User: The target is a DUF4279 domain-containing protein from Paraburkholderia.

Target sequence: MSSHQCCLRGTLELRPNVDDQAVAHALGPLLDCRGKTYEKEVLEGAIDRTDAQTLHLSIDFWCTGGGYRIDEIDAAVESLGALVADGGYLELVDYDTGDTDAAITPYFVGETLRDRNLACVQYGLFQAEQWLTHRSEI

Starting minibinder: MSPHDRRIFDRIRRILQQMGDEMATGDPDGAILRRLLRELRAALTEFGATASKADMQMAMNEIRKLQRAL

A model of the two together, with the target as the first chain:
């Protein structure tokens, strides 16, 4: 049985007037499974709302077998969909201290399937741009 | 641009056009879009093996055109 550090991270643009209670409710599954409150996560920097128009997440937890955190991530991502102004994405980064590369799984956030598909295309195009930039700098 | 690089570049443009066409439908199919993104990644990898910096910028410009259209 192996255990790896994981981080769910990213920045989402929120609709106007989304308050902290709405964000806390949407993140409930991830907060509850880790025994955290919204306020504690803000104090620890895992949730950052310094800019009221954005939600910055950097939520650390341990990846173990069983997959129960995937259900909690799916539920939170679905709930966050109603809060974002435009489609966006989060990355689940699974660090493996024995390997050179972390595994990255994108989660697309949006109220409608069209918003999530747009986020997926934008993420893919952004990744393509980054790759081209890196190759051209040889 | 070499004939080899031109063929790959034309393929990149076709893939981008197909993504734009799919997003223009009333009900875009996520499986189609994910397939097109995989094909785009492969074409860009092949292109980057031989393309000049200027030609890679042209591919970047094509990607940006689609981003603005979406």
């Amino acid at each position: 049985m192996s255990s790896h550090q994981c981080c769910l991270r990213g920045t989402l643009e929120l609709r106007p007037n989304v308050d902290d209670q709405a964000v806390a409710h949407a993140l409930g599954p991830l907060l509850d499974c880790r025994g955290k409150t919204y306020e504690k996560e803000v104090l620890e920097g895992a949730i950052d709302r310094t800019d009221a128009q954005t939600l910055h997440l950097s939520i650390d937890f341990w990846c173990t077998g069983g997959g129960y955190r995937i259900d909690e991530i799916d539920a939170a991502v679905e709930s966050l969909g109603a809060l974002v102004a435009d489609g966006g994405y989060l990355e689940l980064v699974d660090y493996d201290t024995g390997d050179t590369d972390a595994a990255i799984t994108p989660y697309f956030v949006g109220e409608t399937l069209r918003d999530r598909n747009l986020a997926c295309v934008q993420y893919g195009l952004f990744q393509a741009e980054q790759w081209l930039t890196h190759r051209s700098e040889i | 641009m070499s004939p080899h690089d031109r063929r790959i570049f034309d393929r990149i443009r076709r893939i981008l056009q197909q993504m734009g066409d799919e997003m223009a439908t009333g009900d875009p199919d996520g499986a189609i879009l994910r397939r097109l993104l995989r094909e785009l990644r492969a074409a860009l990898t092949e292109f980057g093996a031989t393309a000049s910096k200027a030609d890679m910028q042209m591919a970047m410009n094509e990607i940006r055109k689609l981003q603005r259209a979406l």

All structures here are modeled, so every effect on binding is a prediction rather than a measurement.

What happens when binder leucine 66 changes to valine?

Advisor: The change is predicted to be harmless but no help, so the starting design remains the running best. Neither version docks convincingly, leaving no contacts to interpret for this helix 3 position.

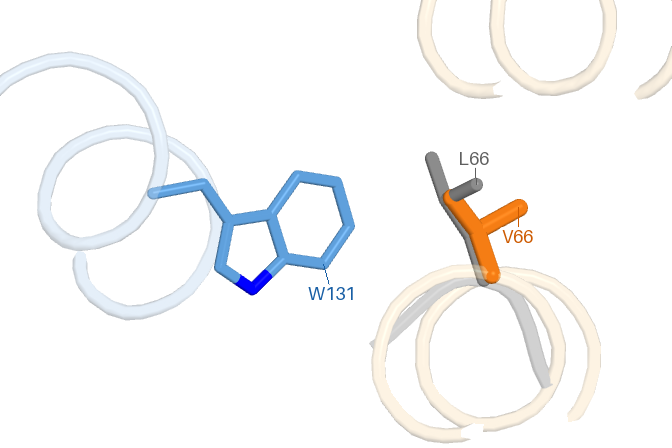
Leucine 66 to valine near target Trp131, with the old binder overlaid on the new pose (old side chain gray, new orange, target residues blue). In every panel, a dashed line is a polar contact in that particular model; some don't hold up in repeat predictions, and the text doesn't count them.

User: What about leucine 40 to tryptophan?

Advisor: The calculation disfavors it, and Leu40 stays. With a bulky ring in helix 2, the binder still lacks a reliable placement, so contacts cannot explain the decline.

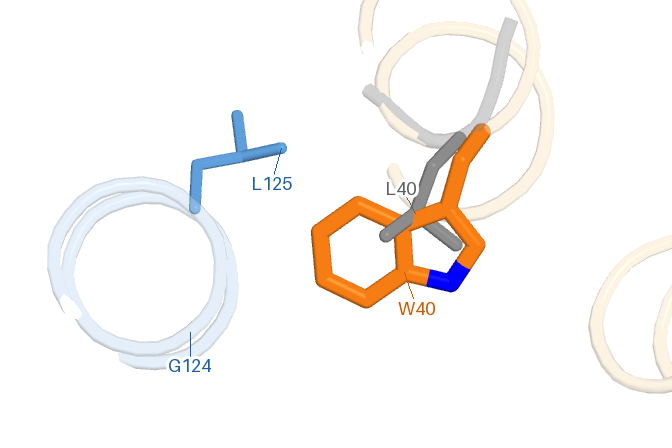
Leucine 40 to tryptophan near target Gly124 and Leu125, with the old binder overlaid on the new pose.

User: And glycine 26 to aspartate?

Advisor: This variant is predicted to bind far more tightly and becomes the running best. The binder now takes a definite position, with Asp26, in a loop, just grazing target Arg114. Its negative charge may complement the arginine, and replacing glycine may restrain the loop, though so faint a contact does not fully explain the gain.

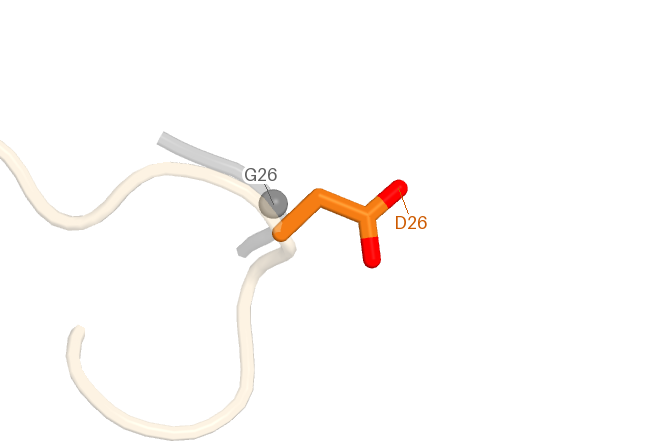
Glycine 26 to aspartate, with no target residue near enough to draw.

User: With Asp26 in place, what does glutamine 67 to leucine do?

Advisor: It is predicted to be very harmful and is dropped. Gln67, in binder helix 3, rests against target Leu125, whereas the leucine variant has no dependable binding mode. The site may need the polar amide, which can form hydrogen bonds that a leucine side chain cannot.

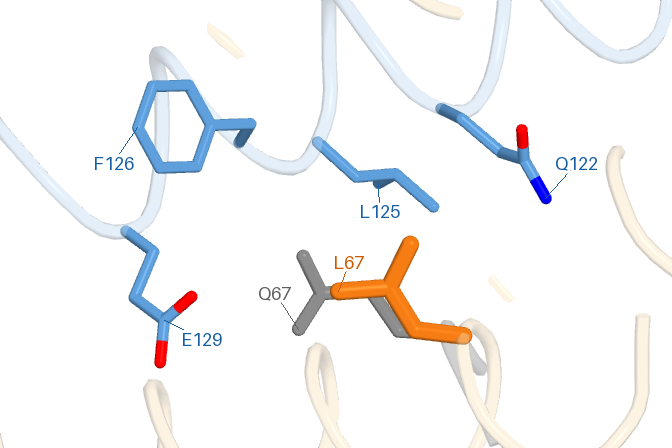
Glutamine 67 to leucine, with target Gln122, Leu125, Phe126 and Glu129.

User: How does leucine 33 to arginine fare?

Advisor: The calculation strongly disfavors it, so leucine remains. Binder Leu33, in helix 2, lies against target Asn117 and Val121, and with arginine the docking becomes uncertain. A long, charged side chain probably fits poorly against the nonpolar valine.

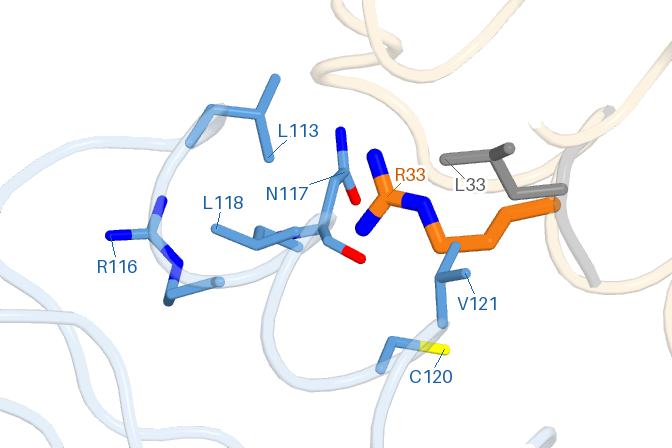
Leucine 33 to arginine, overlaid on the earlier pose, with target residues including Asn117, Cys120 and Val121.

User: What about glycine 30 to histidine?

Advisor: This variant is predicted to bind much more weakly and is set aside. Gly30, in binder helix 2, only brushes target Asn117, yet histidine leaves no convincing complex. There may be too little room here for a ring.

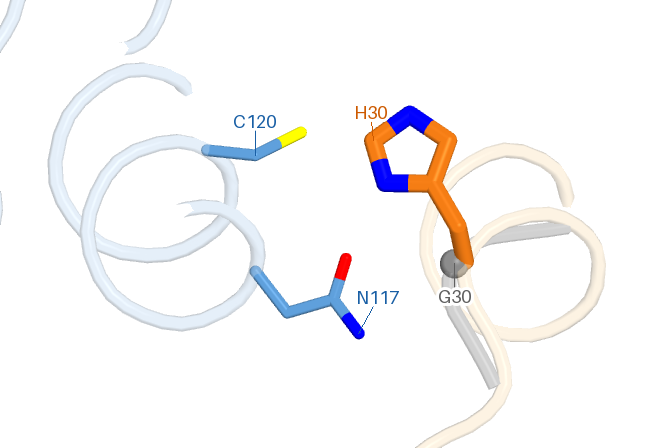
Glycine 30 to histidine, with target Asn117 and Cys120.

User: And leucine 40 to aspartate?

Advisor: It is strongly disfavored by the calculation. Binder Leu40 lightly touches target Leu125 and Ala128, while the aspartate variant cannot be placed reliably. Burying a charge beside these nonpolar residues is probably costly. Since tryptophan also fares worse, the retained leucine seems to suit in size as well as chemistry.

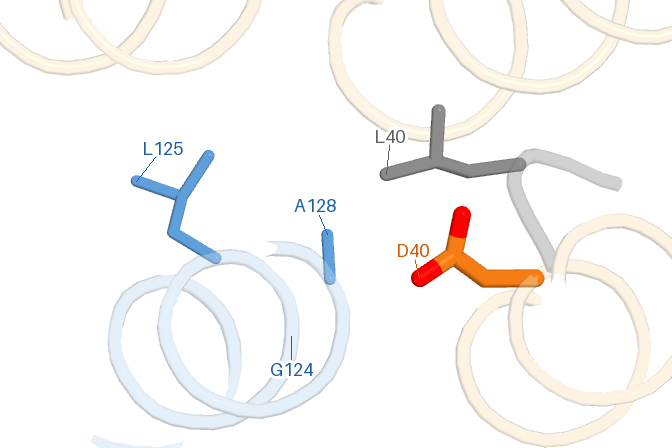
Leucine 40 to aspartate, with target Gly124, Leu125 and Ala128.

User: What does methionine 56 to glutamate do?

Advisor: Much weaker binding is predicted, so methionine stays. From binder helix 3, Met56 reaches target Leu132, Arg135 and Ser136, but glutamate leaves the binding mode unresolved. Although an acid could in principle pair with the arginine, flexible nonpolar packing appears to matter more.

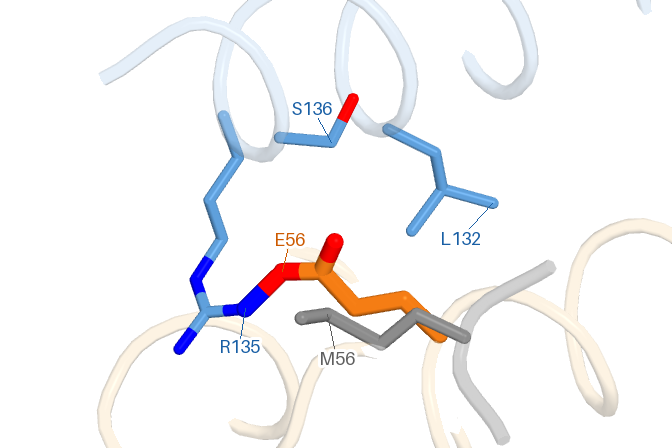
Methionine 56 to glutamate, with target Leu132, Arg135 and Ser136.

User: How about threonine 25 to valine?

Advisor: That change is predicted to be harmful and is not kept. Either residue in this binder loop makes a backbone hydrogen bond with target Arg114. Elsewhere, binder Met56 loses contact with target Ser136, and binder Ile63 with target Ala128. Swapping a hydroxyl for a methyl may alter the loop and shift how helix 3 sits.

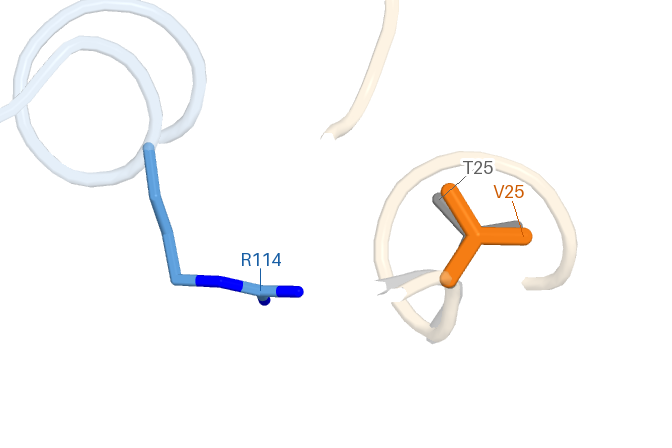
Threonine 25 to valine, with target Arg114.

User: And threonine 45 to isoleucine?

Advisor: The calculation favors it, making this the running best. In binder helix 2, Thr45 only skims target Trp131, whereas Ile45 settles against it. The larger nonpolar side chain likely covers the indole ring better, outweighing a lost contact between binder Met56 and target Ser136.

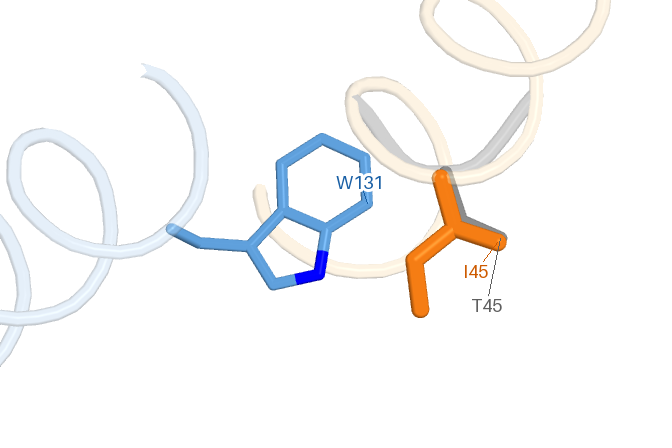
Threonine 45 to isoleucine, with target Trp131.

User: What happens with leucine 44 to valine?

Advisor: It is predicted to be helpful and joins Asp26 and Ile45 in the running best. Leu44, in binder helix 2, meets target Ala128, Trp131 and Leu132, and valine keeps the latter two. Meanwhile, binder Leu40, Met56 and Ile63 gain packing against target Ala128, Ser136 and Glu129, respectively. The shorter side chain may let its neighbors seat more closely.

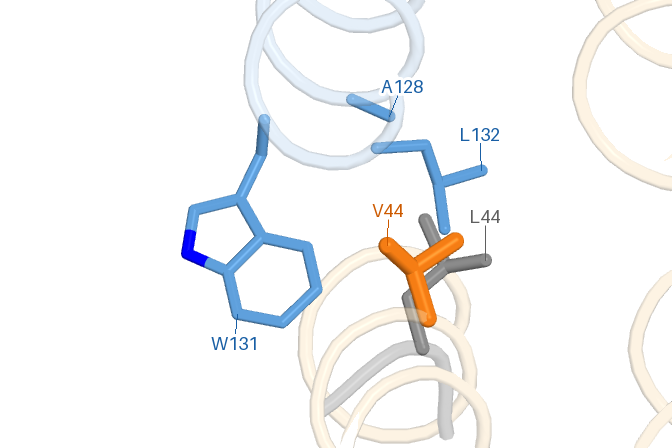
Leucine 44 to valine, with target Ala128, Trp131 and Leu132.

User: What about proline 28 to serine?

Advisor: The variant is predicted to bind more weakly, so proline is retained. In the binder loop, Pro28 leans on target Arg114 and makes a backbone hydrogen bond with target Asn117. Serine merely grazes target Leu113 and Asn117, and a new contact between binder Met19 and target Leu125 does not compensate. Proline's rigid ring probably holds the loop in a useful shape.

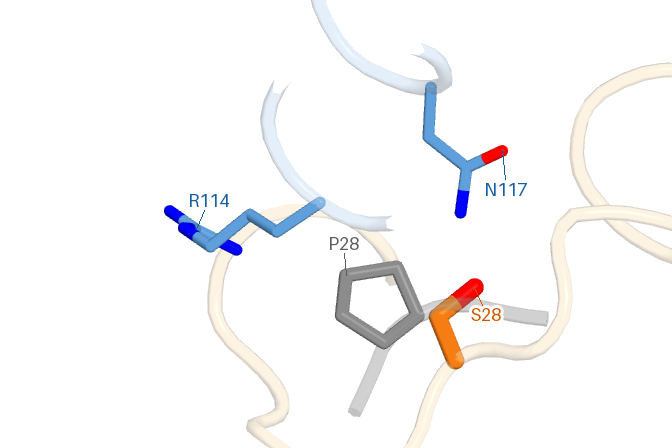
Proline 28 to serine, with target Arg114 and Asn117.

User: How does methionine 56 to glutamine fare?

Advisor: It is disfavored by the calculation and dropped. Glutamine keeps methionine's contact with target Leu132 but loses Arg135 and Ser136. The backbone hydrogen bond from binder Gly48 to target Arg135 also goes, as does packing of binder Ile63 and Arg64 against target Glu129. Binder Arg41 and Val44 gain contacts with target Trp131 and Ala128, respectively, without making up the difference. Together with glutamate, this suggests that position 56 needs nonpolar character as well as length.

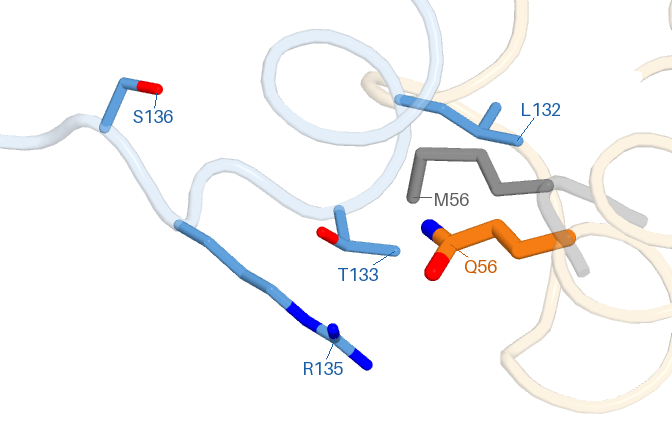
Methionine 56 to glutamine, with target Leu132, Thr133, Arg135 and Ser136.

User: And leucine 16 to phenylalanine?

Advisor: This is predicted to be very harmful, and leucine stays. Leu16, in binder helix 1, makes only glancing contact with target Leu125, but phenylalanine leaves no trustworthy docking. The ring might crowd the interface or disturb the binder's own helices.

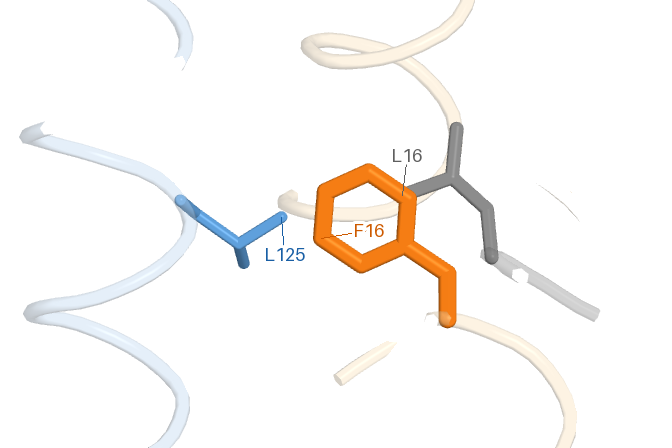
Leucine 16 to phenylalanine, with target Leu125.

User: What does isoleucine 45 to valine do?

Advisor: Predicted binding is about the same, and the running best keeps Ile45. Both side chains lie against target Trp131, suggesting that either branched, nonpolar residue suits the ring better than threonine with its hydroxyl.

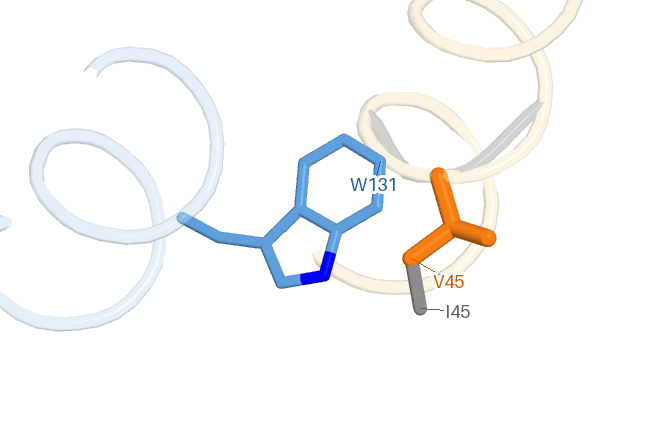
Isoleucine 45 to valine, with target Trp131.

User: How about alanine 59 to valine?

Advisor: The calculation has no clear preference, so alanine remains. In binder helix 3, valine turns a light touch on target Leu132 into fuller packing. Binder Met19 also gains target Leu125, while binder Leu40 loses target Ala128, so the effects may cancel.

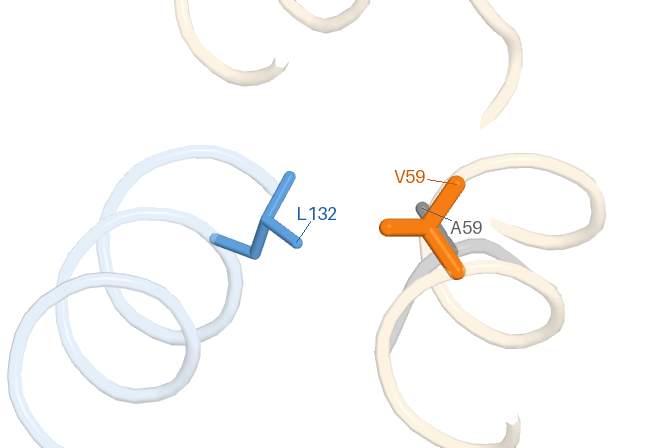
Alanine 59 to valine, with target Leu132.

User: And isoleucine 32 to lysine?

Advisor: It is predicted to be harmless, without displacing the running best. Neither residue at this position in binder helix 2 contacts the target consistently, so the added charge probably faces solvent.

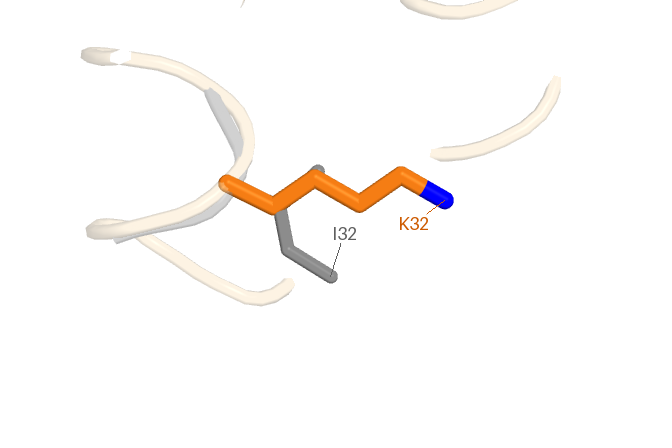
Isoleucine 32 to lysine, with no target residue near enough to draw.

User: Which design is best overall, and what does this target want from a binder?

Advisor: The best combines glycine 26 to aspartate, leucine 44 to valine and threonine 45 to isoleucine. It is predicted to bind far more tightly than the start, with a confidently modeled interface.

Final sequence: MSPHDRRIFDRIRRILQQMGDEMATDDPDGAILRRLLRELRAAVIEFGATASKADMQMAMNEIRKLQRAL

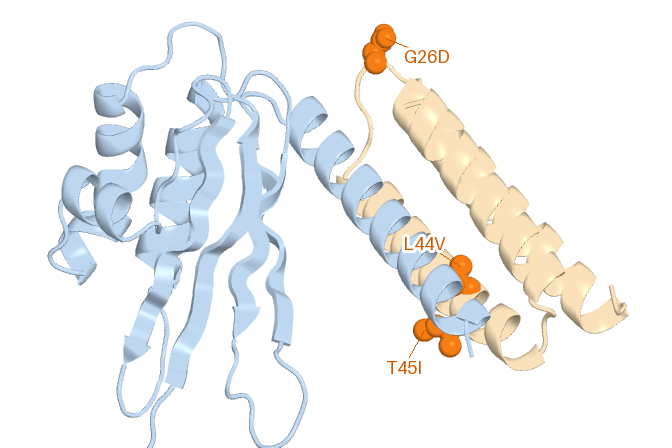
The final complex, with the target pale blue, the binder pale orange and side chains that differ from the start as orange spheres.

The predictions favor a largely nonpolar face along the target's helical stretch from Arg114 to Ser136. At one end, they favor aspartate at binder position 26, with Thr25 and rigid Pro28 in the same loop. Binder Met23 and Thr25 make backbone hydrogen bonds with target Arg114, and Pro28 does so with target Asn117.

In the middle, binder Leu33 covers target Val121, binder Leu40 meets target Ala128, and binder Ile63, Leu66 and Gln67 gather around target Leu125. Polar links accompany this packing: a backbone hydrogen bond joins binder Gln67 to target Gln122, and a salt bridge joins binder Arg64 to target Glu129.

At the other end, the calculation prefers compact Val44 and either isoleucine or valine at binder position 45 against target Trp131, with the binder's long, nonpolar Met56 reaching target Leu132, Arg135 and Ser136.

On the binder, the predictions argue against charges like those tried at 33, 40 and 56, a polar amide at 56, bulky rings at 16, 30 and 40, leucine at 67, and giving up the loop's threonine or proline.